# Substitutions in a minibinder against arsenate reductase

The starting design was a helical minibinder of 93 residues, modelled against a patch of helices and loops on arsenate reductase. Every structure and binding effect described here was calculated, and none was measured.

Target sequence: MSVTIYHNPRCSKSRTTLELLQDKGAELTIVEYLNTPPSALELQNILGMLGMSPRELMRQKEAREAGLDDPALDDEALIAGMVANPIVIERPIVVAGGKARIGRPPEGVLDIL

Starting design: SENLSPEEKERRREKAKELHFKILEELAEKYGRERSDKMTSAELLKKLRAFIAENRPGLSKEILELFAKWGPIFLILYLLKRKAERELRQQQQ

The two are predicted to dock like this:
């Protein structure tokens, strides 16, 4: 099964999630999204699979510091903000078989394998 | 406005971004680049809004609406550009 992880090596939950996926022996694609931000279309697809709004996918402190907590911003602007400033994206995100999970807790991602 | 093609909306957004970047350069010159570089995007956005009100009262309603919707994103992109320029200069030294 092909599995993609949107990974931040500096995040302990992201590292733990990666280790769990590696132990399962999946065909794993690691995307360091801080270096290679997801496209707007990619984020729209991820949000759909997660069942989340753009605001729900954002890390609240980082979004506030970036000025992305402004309630006047619509979903299009918020997604553009995540592309431009990917530090605001909650992590890790695991995508497998048309499903997605945030690895918080890390073990939860095993549900979509 | 709402009748514009996606391509025309993008062109107007890009022109608004260019103007927004120019105004941010003016702010950075007045406020001080070192001080501006230490602020969060949210803090700088507040300074920018005050600066626009004082120094650019003649902006069209269309431009102000684009700034309201896209200004936070334009600011993030501006700061990324400044970071890249600083890193290039450091590599050349």
């Amino acid at each position: 099964m092909s599995v993609t992880i949107y990974h931040n090596p500096r995040c302990s939950k992201s590292r733990t999630t990666l280790e769990l996926l590696q132990d399962k022996g999946a065909e794993l694609t690691i995307v360091e999204y801080l270096n290679t931000p997801p496209s707007a279309l990619e984020l729209q697809n991820i949000l759909g699979m997660l069942g989340m709004s753009p605001r729900e996918l954002m890390r609240q402190k980082e979004a506030r510091e970036a000025g992305l907590d402004d309630p006047a911003l619509d979903d299009e602007a918020l997604i553009a903000g995540m592309v431009a400033n990917p530090i605001v994206i909650e992590r890790p995100i695991v995508v497998a078989g048309g499903k997605a999970r945030i690895g918080r807790p890390p073990e939860g991602v095993l549900d979509i394998l | 406005s709402e009748n514009l093609s996606p391509e025309e909306k993008e062109r107007r957004r890009e022109k608004a971004k260019e103007l927004h970047f120019k105004i941010l350069e003016e702010l950075a010159e007045k406020y001080g680049r070192e001080r501006s570089d230490k602020m969060t995007s949210a803090e700088l956005l507040k300074k920018l809004r005050a600066f626009i009100a004082e120094n650019r009262p003649g902006l069209s309603k269309e431009i102000l609406e684009l700034f309201a919707k896209w200004g936070p994103i334009f600011l993030i992109l501006y700061l990324l550009k400044r970071k890249a320029e600083r890193e290039l200069r450091q590599q050349q030294q």

Binder helix 4 supplied the largely nonpolar middle of the interface. Its Trp70 lay across target Glu76, Ala77 and Ala80, and its Ile73 shared the same alanines. Binder Pro72 rested against target Leu73, binder Ile76 against target Leu68, Ala84 and Asn85, and binder Leu77 against target Ala84.

Polar contacts surrounded this strip. Ser41 and Ala42 of binder helix 3 made main-chain hydrogen bonds with the backbone of target Glu65. Salt bridges joined binder Arg13 to target Glu76, binder Arg49 to target Asp70, and binder Lys69 to target Asp74 and Glu76. Each mutant was made from the running best, initially the starting design, and compared with it. All substitutions refer to binder positions.

## Mutants

1. R13F+W70Y gave a much lower predicted affinity than the starting design. Binder Arg13, in helix 1, had paired with target Glu76, while binder Trp70 had covered that glutamate and the nearby Ala77 and Ala80. The mutant could not be placed reliably on the target, so its contacts were unknown. Phenylalanine cannot form a salt bridge and tyrosine offers a smaller ring surface than tryptophan, so either change, or both, could have been responsible.

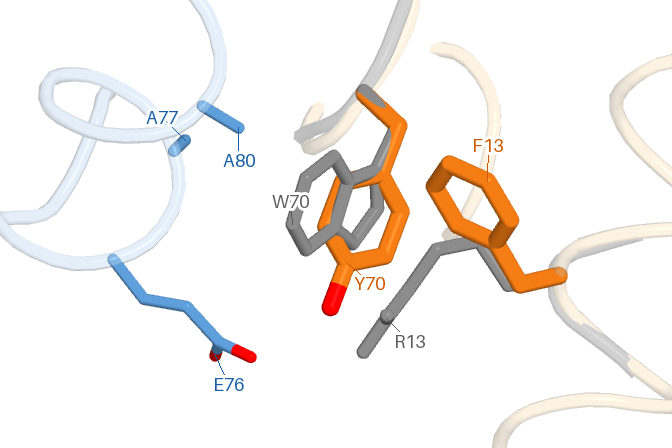
R13F+W70Y is overlaid on the earlier pose near target Glu76, Ala77 and Ala80, with old side chains in gray, new ones in orange and target residues in blue. Dashes in these pictures mark polar contacts in a single prediction; the text follows the consensus of the predictions, so the two can differ.

2. P72A was expected to reduce affinity. The proline, in binder helix 4, had leaned on Leu73 in a target loop, and no dependable binding arrangement emerged for the alanine mutant. Alanine usually suits a helix better than proline does, but it has less hydrocarbon to offer a neighbouring leucine. The ring may have mattered for that contact or for the local shape of the helix.

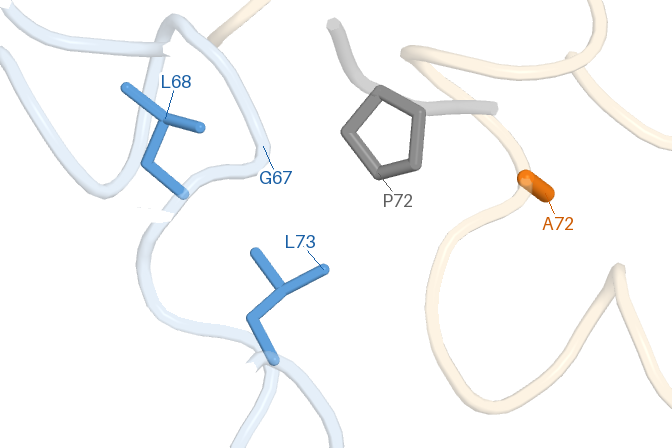
P72A is superimposed on the earlier pose beside target Gly67, Leu68 and Leu73.

3. With K69F, the design was far inferior by the score. Binder Lys69 had reached from helix 4 to the carboxylates of target Asp74 and Glu76. Where the phenylalanine mutant would sit remained uncertain. A plausible reading was that a rigid, uncharged ring made a poor partner for this acidic patch, which a flexible, positively charged side chain could complement.

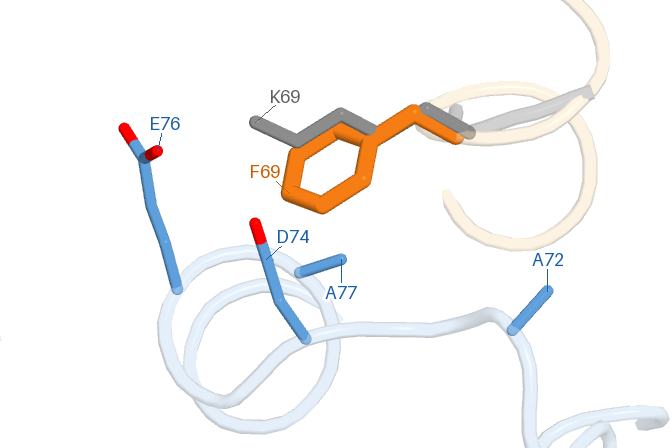
K69F is shown on the earlier pose with target Ala72, Asp74, Glu76 and Ala77.

4. T40I+K69L was expected to hurt binding severely. Thr40, in a binder loop, had only grazed target Glu65, whereas binder Lys69 had been salt-bridged to target Asp74 and Glu76. The modelling did not settle on a complex for this mutant. Both substitutions put purely nonpolar groups where acidic target residues had been close by. The result agreed with K69F in suggesting that the charge was useful, although the share due to T40I could not be separated.

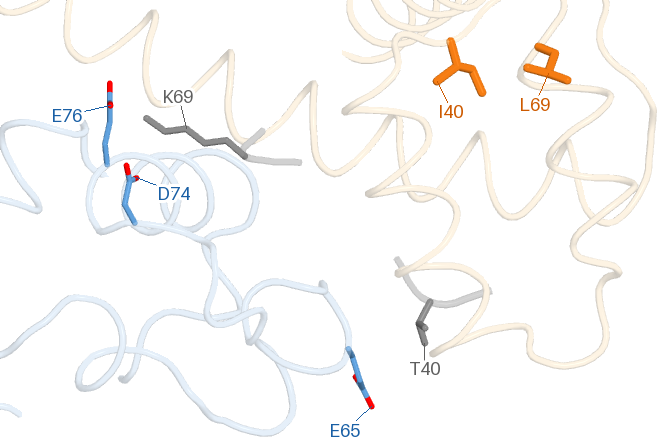
T40I+K69L is laid over the earlier pose next to target Glu65, Asp74 and Glu76.

5. Predicted affinity was lower for I76M. Binder Ile76 had nestled among target Leu68, Ala84 and Asn85, and the contacts of the methionine could not be assigned with confidence. Since both residues are hydrophobic and similar in size, shape was the likelier issue. A compact, branched side chain may have filled this site better than a longer and more flexible one.

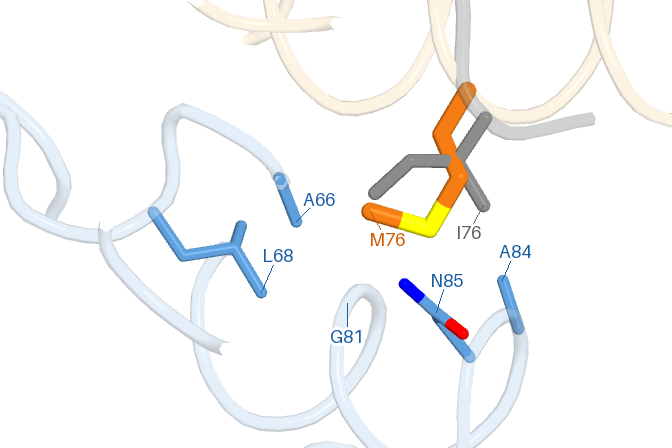
I76M appears with target Ala66, Leu68, Gly81, Ala84 and Asn85.

6. A42K was expected to reduce affinity sharply. Binder Ala42 had sat directly against target Glu65, with a hydrogen bond between their main chains. A lysine near a glutamate might look attractive, yet the mutant had no well-defined position on the target. Backbone hydrogen bonds demand a close approach, and the long side chain may have obstructed it.

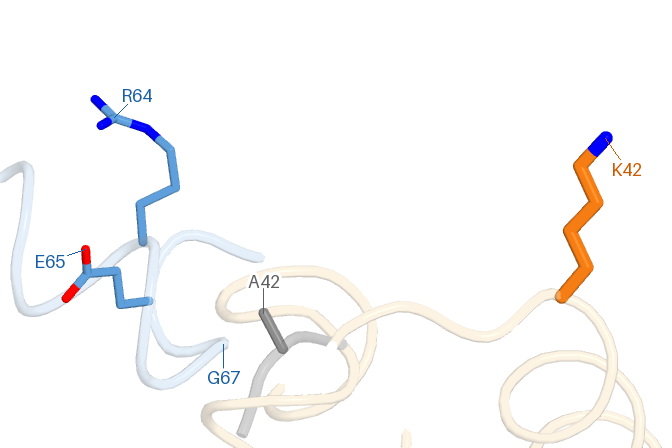
A42K is placed on the earlier pose alongside target Arg64, Glu65 and Gly67.

7. The I73M mutant came out far inferior by the score. Binder Ile73, in the middle of the helix 4 contact strip, had pressed against target Ala77 and Ala80. No trustworthy geometry was obtained with methionine. Alanines give a helix a low, flat face, and the longer reach of methionine may have been difficult to accommodate against it.

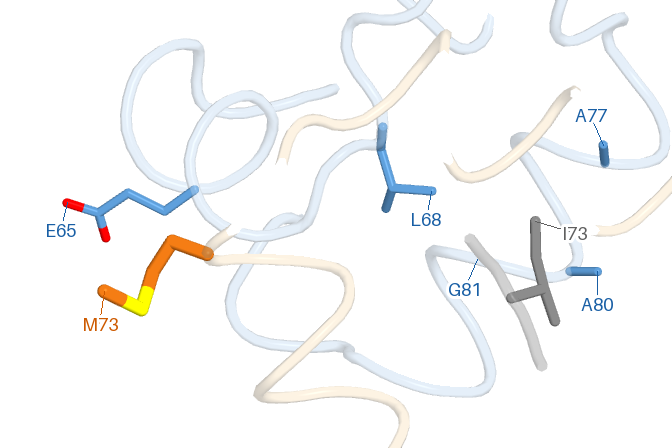
I73M is overlaid on the earlier pose among target Glu65, Leu68, Ala77, Ala80 and Gly81.

8. T40H left predicted affinity much lower. The binder's loop threonine had made only glancing contact with target Glu65, and the histidine mutant could not be positioned with any certainty. So slight a contact did not explain so large a loss. One possibility was that threonine helped shape the loop leading into binder Ser41 and Ala42, whose main chains bonded to the target.

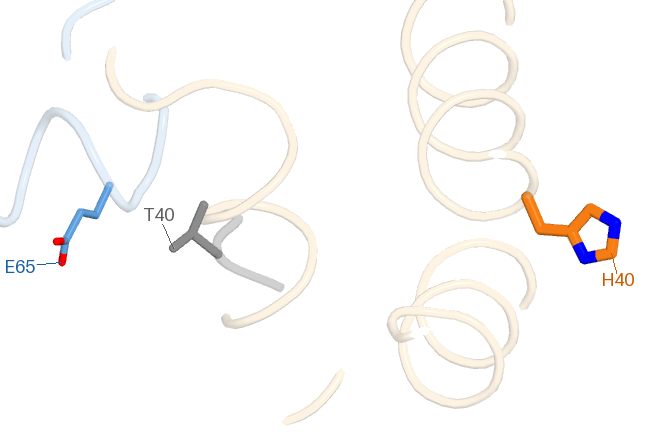
T40H is drawn on the earlier pose beside target Glu65.

9. I73V was expected to hurt binding greatly. Valine kept the branching of binder Ile73 but was shorter by a carbon at the position facing target Ala77 and Ala80. The mutant yielded no reliable complex, leaving the size of the effect unexplained. The interface as it then stood may have had little tolerance for even a small loss of packing.

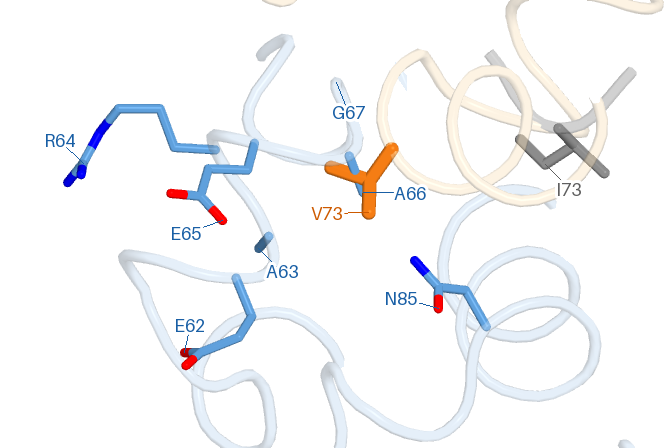
I73V is superimposed on the earlier pose, with target residues Glu62 to Gly67 and Asn85 drawn.

10. For S41Y, predicted affinity was far lower, and the starting design remained the running best. Binder Ser41 had hydrogen-bonded through its main chain to the backbone of target Glu65 and had lain against target Ala66. The placement of the tyrosine mutant was doubtful. As with A42K next door, a bulky side chain may have kept the binder and target backbones apart.

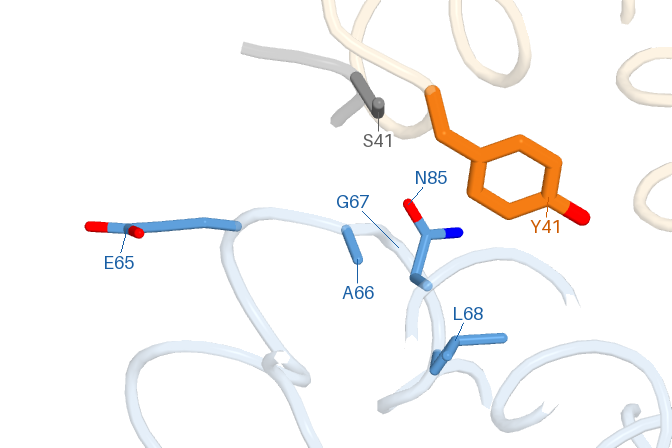
S41Y is seen with target Glu65, Ala66, Gly67, Leu68 and Asn85.

11. L80N was expected to enhance affinity greatly, and this mutant became the running best. Binder Leu80, further along helix 4, had scarcely reached target Ala84. The asparagine instead formed a hydrogen bond to the backbone of that alanine. Target Ala84 lay at the end of a helix, where carbonyl groups often lack partners within the helix and are free to accept a bond from a side-chain amide. The gain probably came from exchanging a marginal hydrophobic contact for a directional polar one.

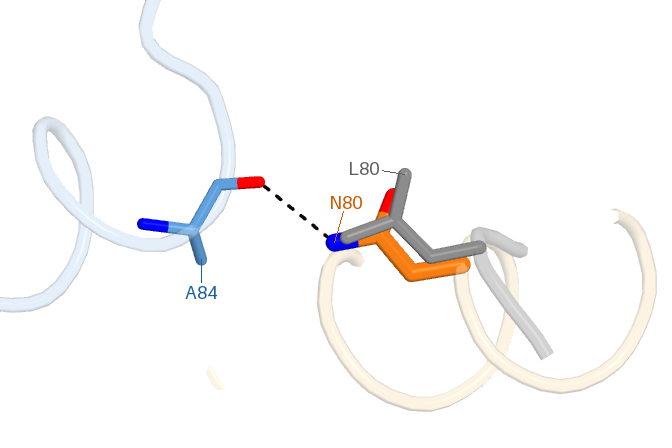
L80N is shown next to target Ala84.

12. R13K+P72A, made with L80N in place, was far inferior to the running best by the score. Binder Arg13 had formed a salt bridge with target Glu76 and binder Pro72 had met target Leu73, but the new contacts could not be established. Lysine keeps the charge of arginine while lacking its reach and its broad hydrogen-bonding head, which may have added to the cost seen earlier for P72A. That stayed tentative, because the backgrounds differed and R13K was not tested alone.

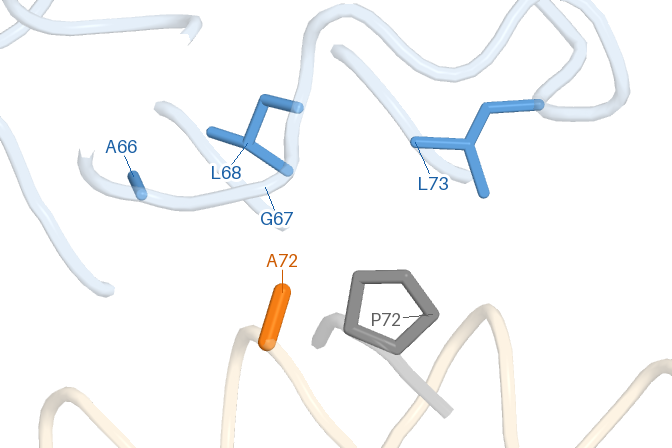
The P72A substitution is laid over the earlier pose near target Ala66, Gly67, Leu68 and Leu73.

13. P72N had a lower predicted affinity than the running best. Binder Asn72 kept contact with target Leu73 and added a hydrogen bond to the backbone of target Gly67. Binder Lys69 also regained a salt bridge to target Glu76 that the running best lacked. Against this, binder Thr40 and Ala42 lost their packing with target Glu65, and binder Trp70 lost its contact with target Ala80. The new polar bonds may have come at the price of a poorer fit elsewhere.

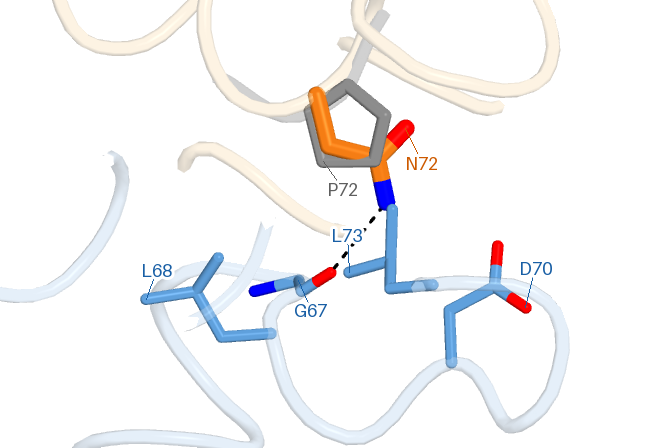
P72N appears beside target Gly67, Leu68, Asp70 and Leu73.

14. P72S was expected to hurt binding. Like asparagine, the serine bonded to the backbone of target Gly67, and binder Lys69 again paired with target Glu76, but this time the contact between position 72 and target Leu73 disappeared. Alanine, asparagine and serine had all fallen short of proline, even where that leucine contact survived. This suggested that proline contributed through its constraint on the binder backbone as well as through its nonpolar surface.

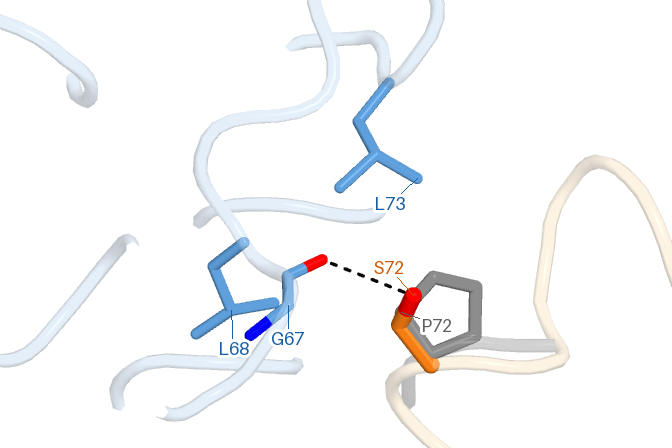
P72S is pictured with target Gly67, Leu68 and Leu73.

15. With W70I, predicted affinity was much lower. The indole of binder Trp70 had spanned target Glu76, Ala77 and Ala80, and no convincing bound arrangement was found with isoleucine. Hydrophobic character alone therefore seemed insufficient here. A broad, flat ring can cover adjacent turns of a target helix in a way that a short, branched side chain probably could not.

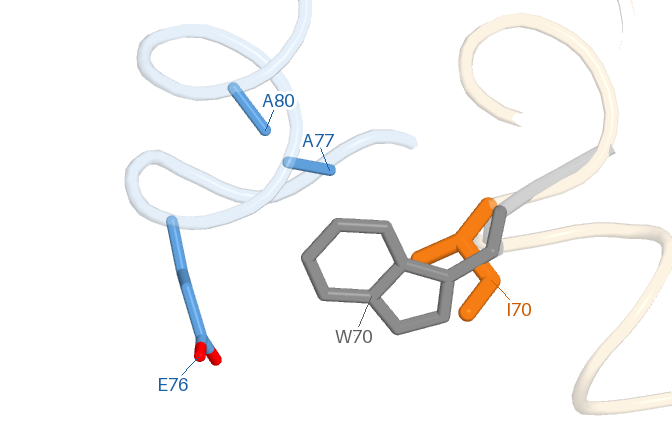
W70I is overlaid on the earlier pose against target Glu76, Ala77 and Ala80.

16. A42T+N80I was expected to reduce affinity substantially, so the L80N mutant stayed the running best. Binder Thr42 bonded to the backbone of target Arg64, replacing the hydrogen bond and packing that alanine had made with target Glu65. Binder Ile80 lost the bond to target Ala84 and merely brushed that residue, as leucine had. Elsewhere, binder Thr40 lost its packing with target Glu65, and binder Lys69 came to rest against target Asp74. Each substitution removed an existing bond to the target backbone, so both may have contributed.

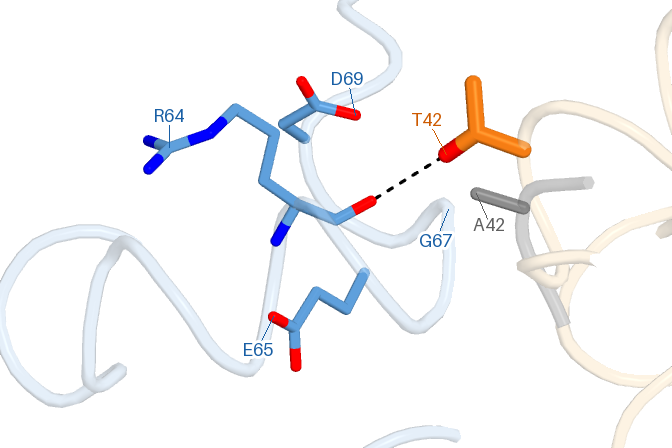
The A42T substitution is shown with target Arg64, Glu65, Gly67 and Asp69.

17. I73V+L75T was superior by the score and became the running best. Binder Val73 lay against target Ala77 and Ala80 as isoleucine had, while position 75, also in helix 4, made no lasting contact with the target as either leucine or threonine. Further off, binder Ser41 gained a hydrogen bond to the backbone of target Ala66. I73V alone had been very unfavorable in the starting design, so its effect appeared to depend on context. Binder Asn80 may have made the smaller residue tolerable, or Thr75 may have adjusted the seating of the helix. Neither new substitution could be credited separately.

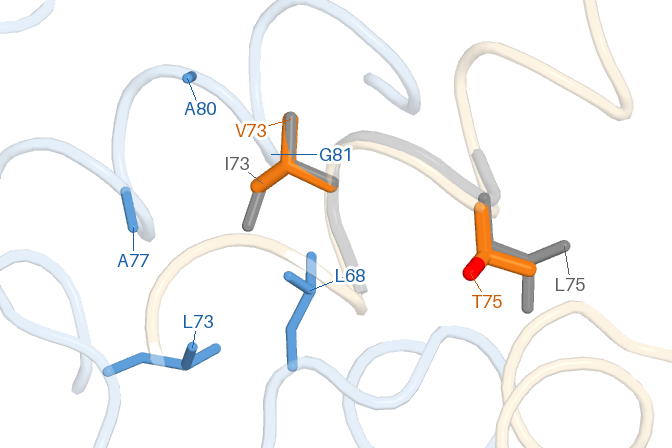
I73V+L75T is seen with target Leu68, Leu73, Ala77, Ala80 and Gly81.

## The final design

The best design overall carried I73V+L75T+L80N. Its predicted affinity was much higher than that of the starting design, and its interface was modelled with confidence.

Final sequence: SENLSPEEKERRREKAKELHFKILEELAEKYGRERSDKMTSAELLKKLRAFIAENRPGLSKEILELFAKWGPVFTILYLNKRKAERELRQQQQ

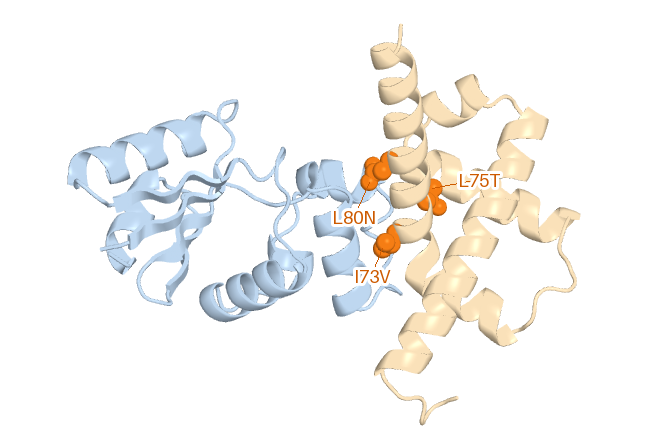
The whole final complex is shown with the target in pale blue, the binder in pale orange and the side chains that differ from the start as orange spheres.

## What the target wanted from a binder

The predictions favored a closely fitted nonpolar face on binder helix 4, set against target Ala77, Ala80 and Ala84 and the loop residues Leu68 and Leu73. On the binder, this meant a broad aromatic ring at Trp70, proline at 72, and branched aliphatic residues at 73 and 76. Valine served at 73 in the company of Thr75 and Asn80, though not alone. At the edge of this face, the clearest gain from a single substitution came with Asn80, whose amide could bond to the backbone of target Ala84.

Around that core, the predictions favored small residues at binder Thr40, Ser41 and Ala42, close to target Glu65 and Ala66, and positive charges facing the target's acids. Binder Arg13 and Arg49 kept their salt bridges to target Glu76 and Asp70, respectively, and binder Leu77 stayed against target Ala84, although positions 49 and 77 were never varied. Lysine was preferred at binder position 69 in the starting design, even though its salt bridges were not among the final contacts.

The changes to avoid, by these predictions, were bulky side chains at binder positions 40 to 42, nonpolar residues at 69, a smaller side chain at 70, replacement of Pro72, and methionine at 73 or 76. New hydrogen bonds to the target backbone accompanied higher predicted affinity only where the existing packing was preserved.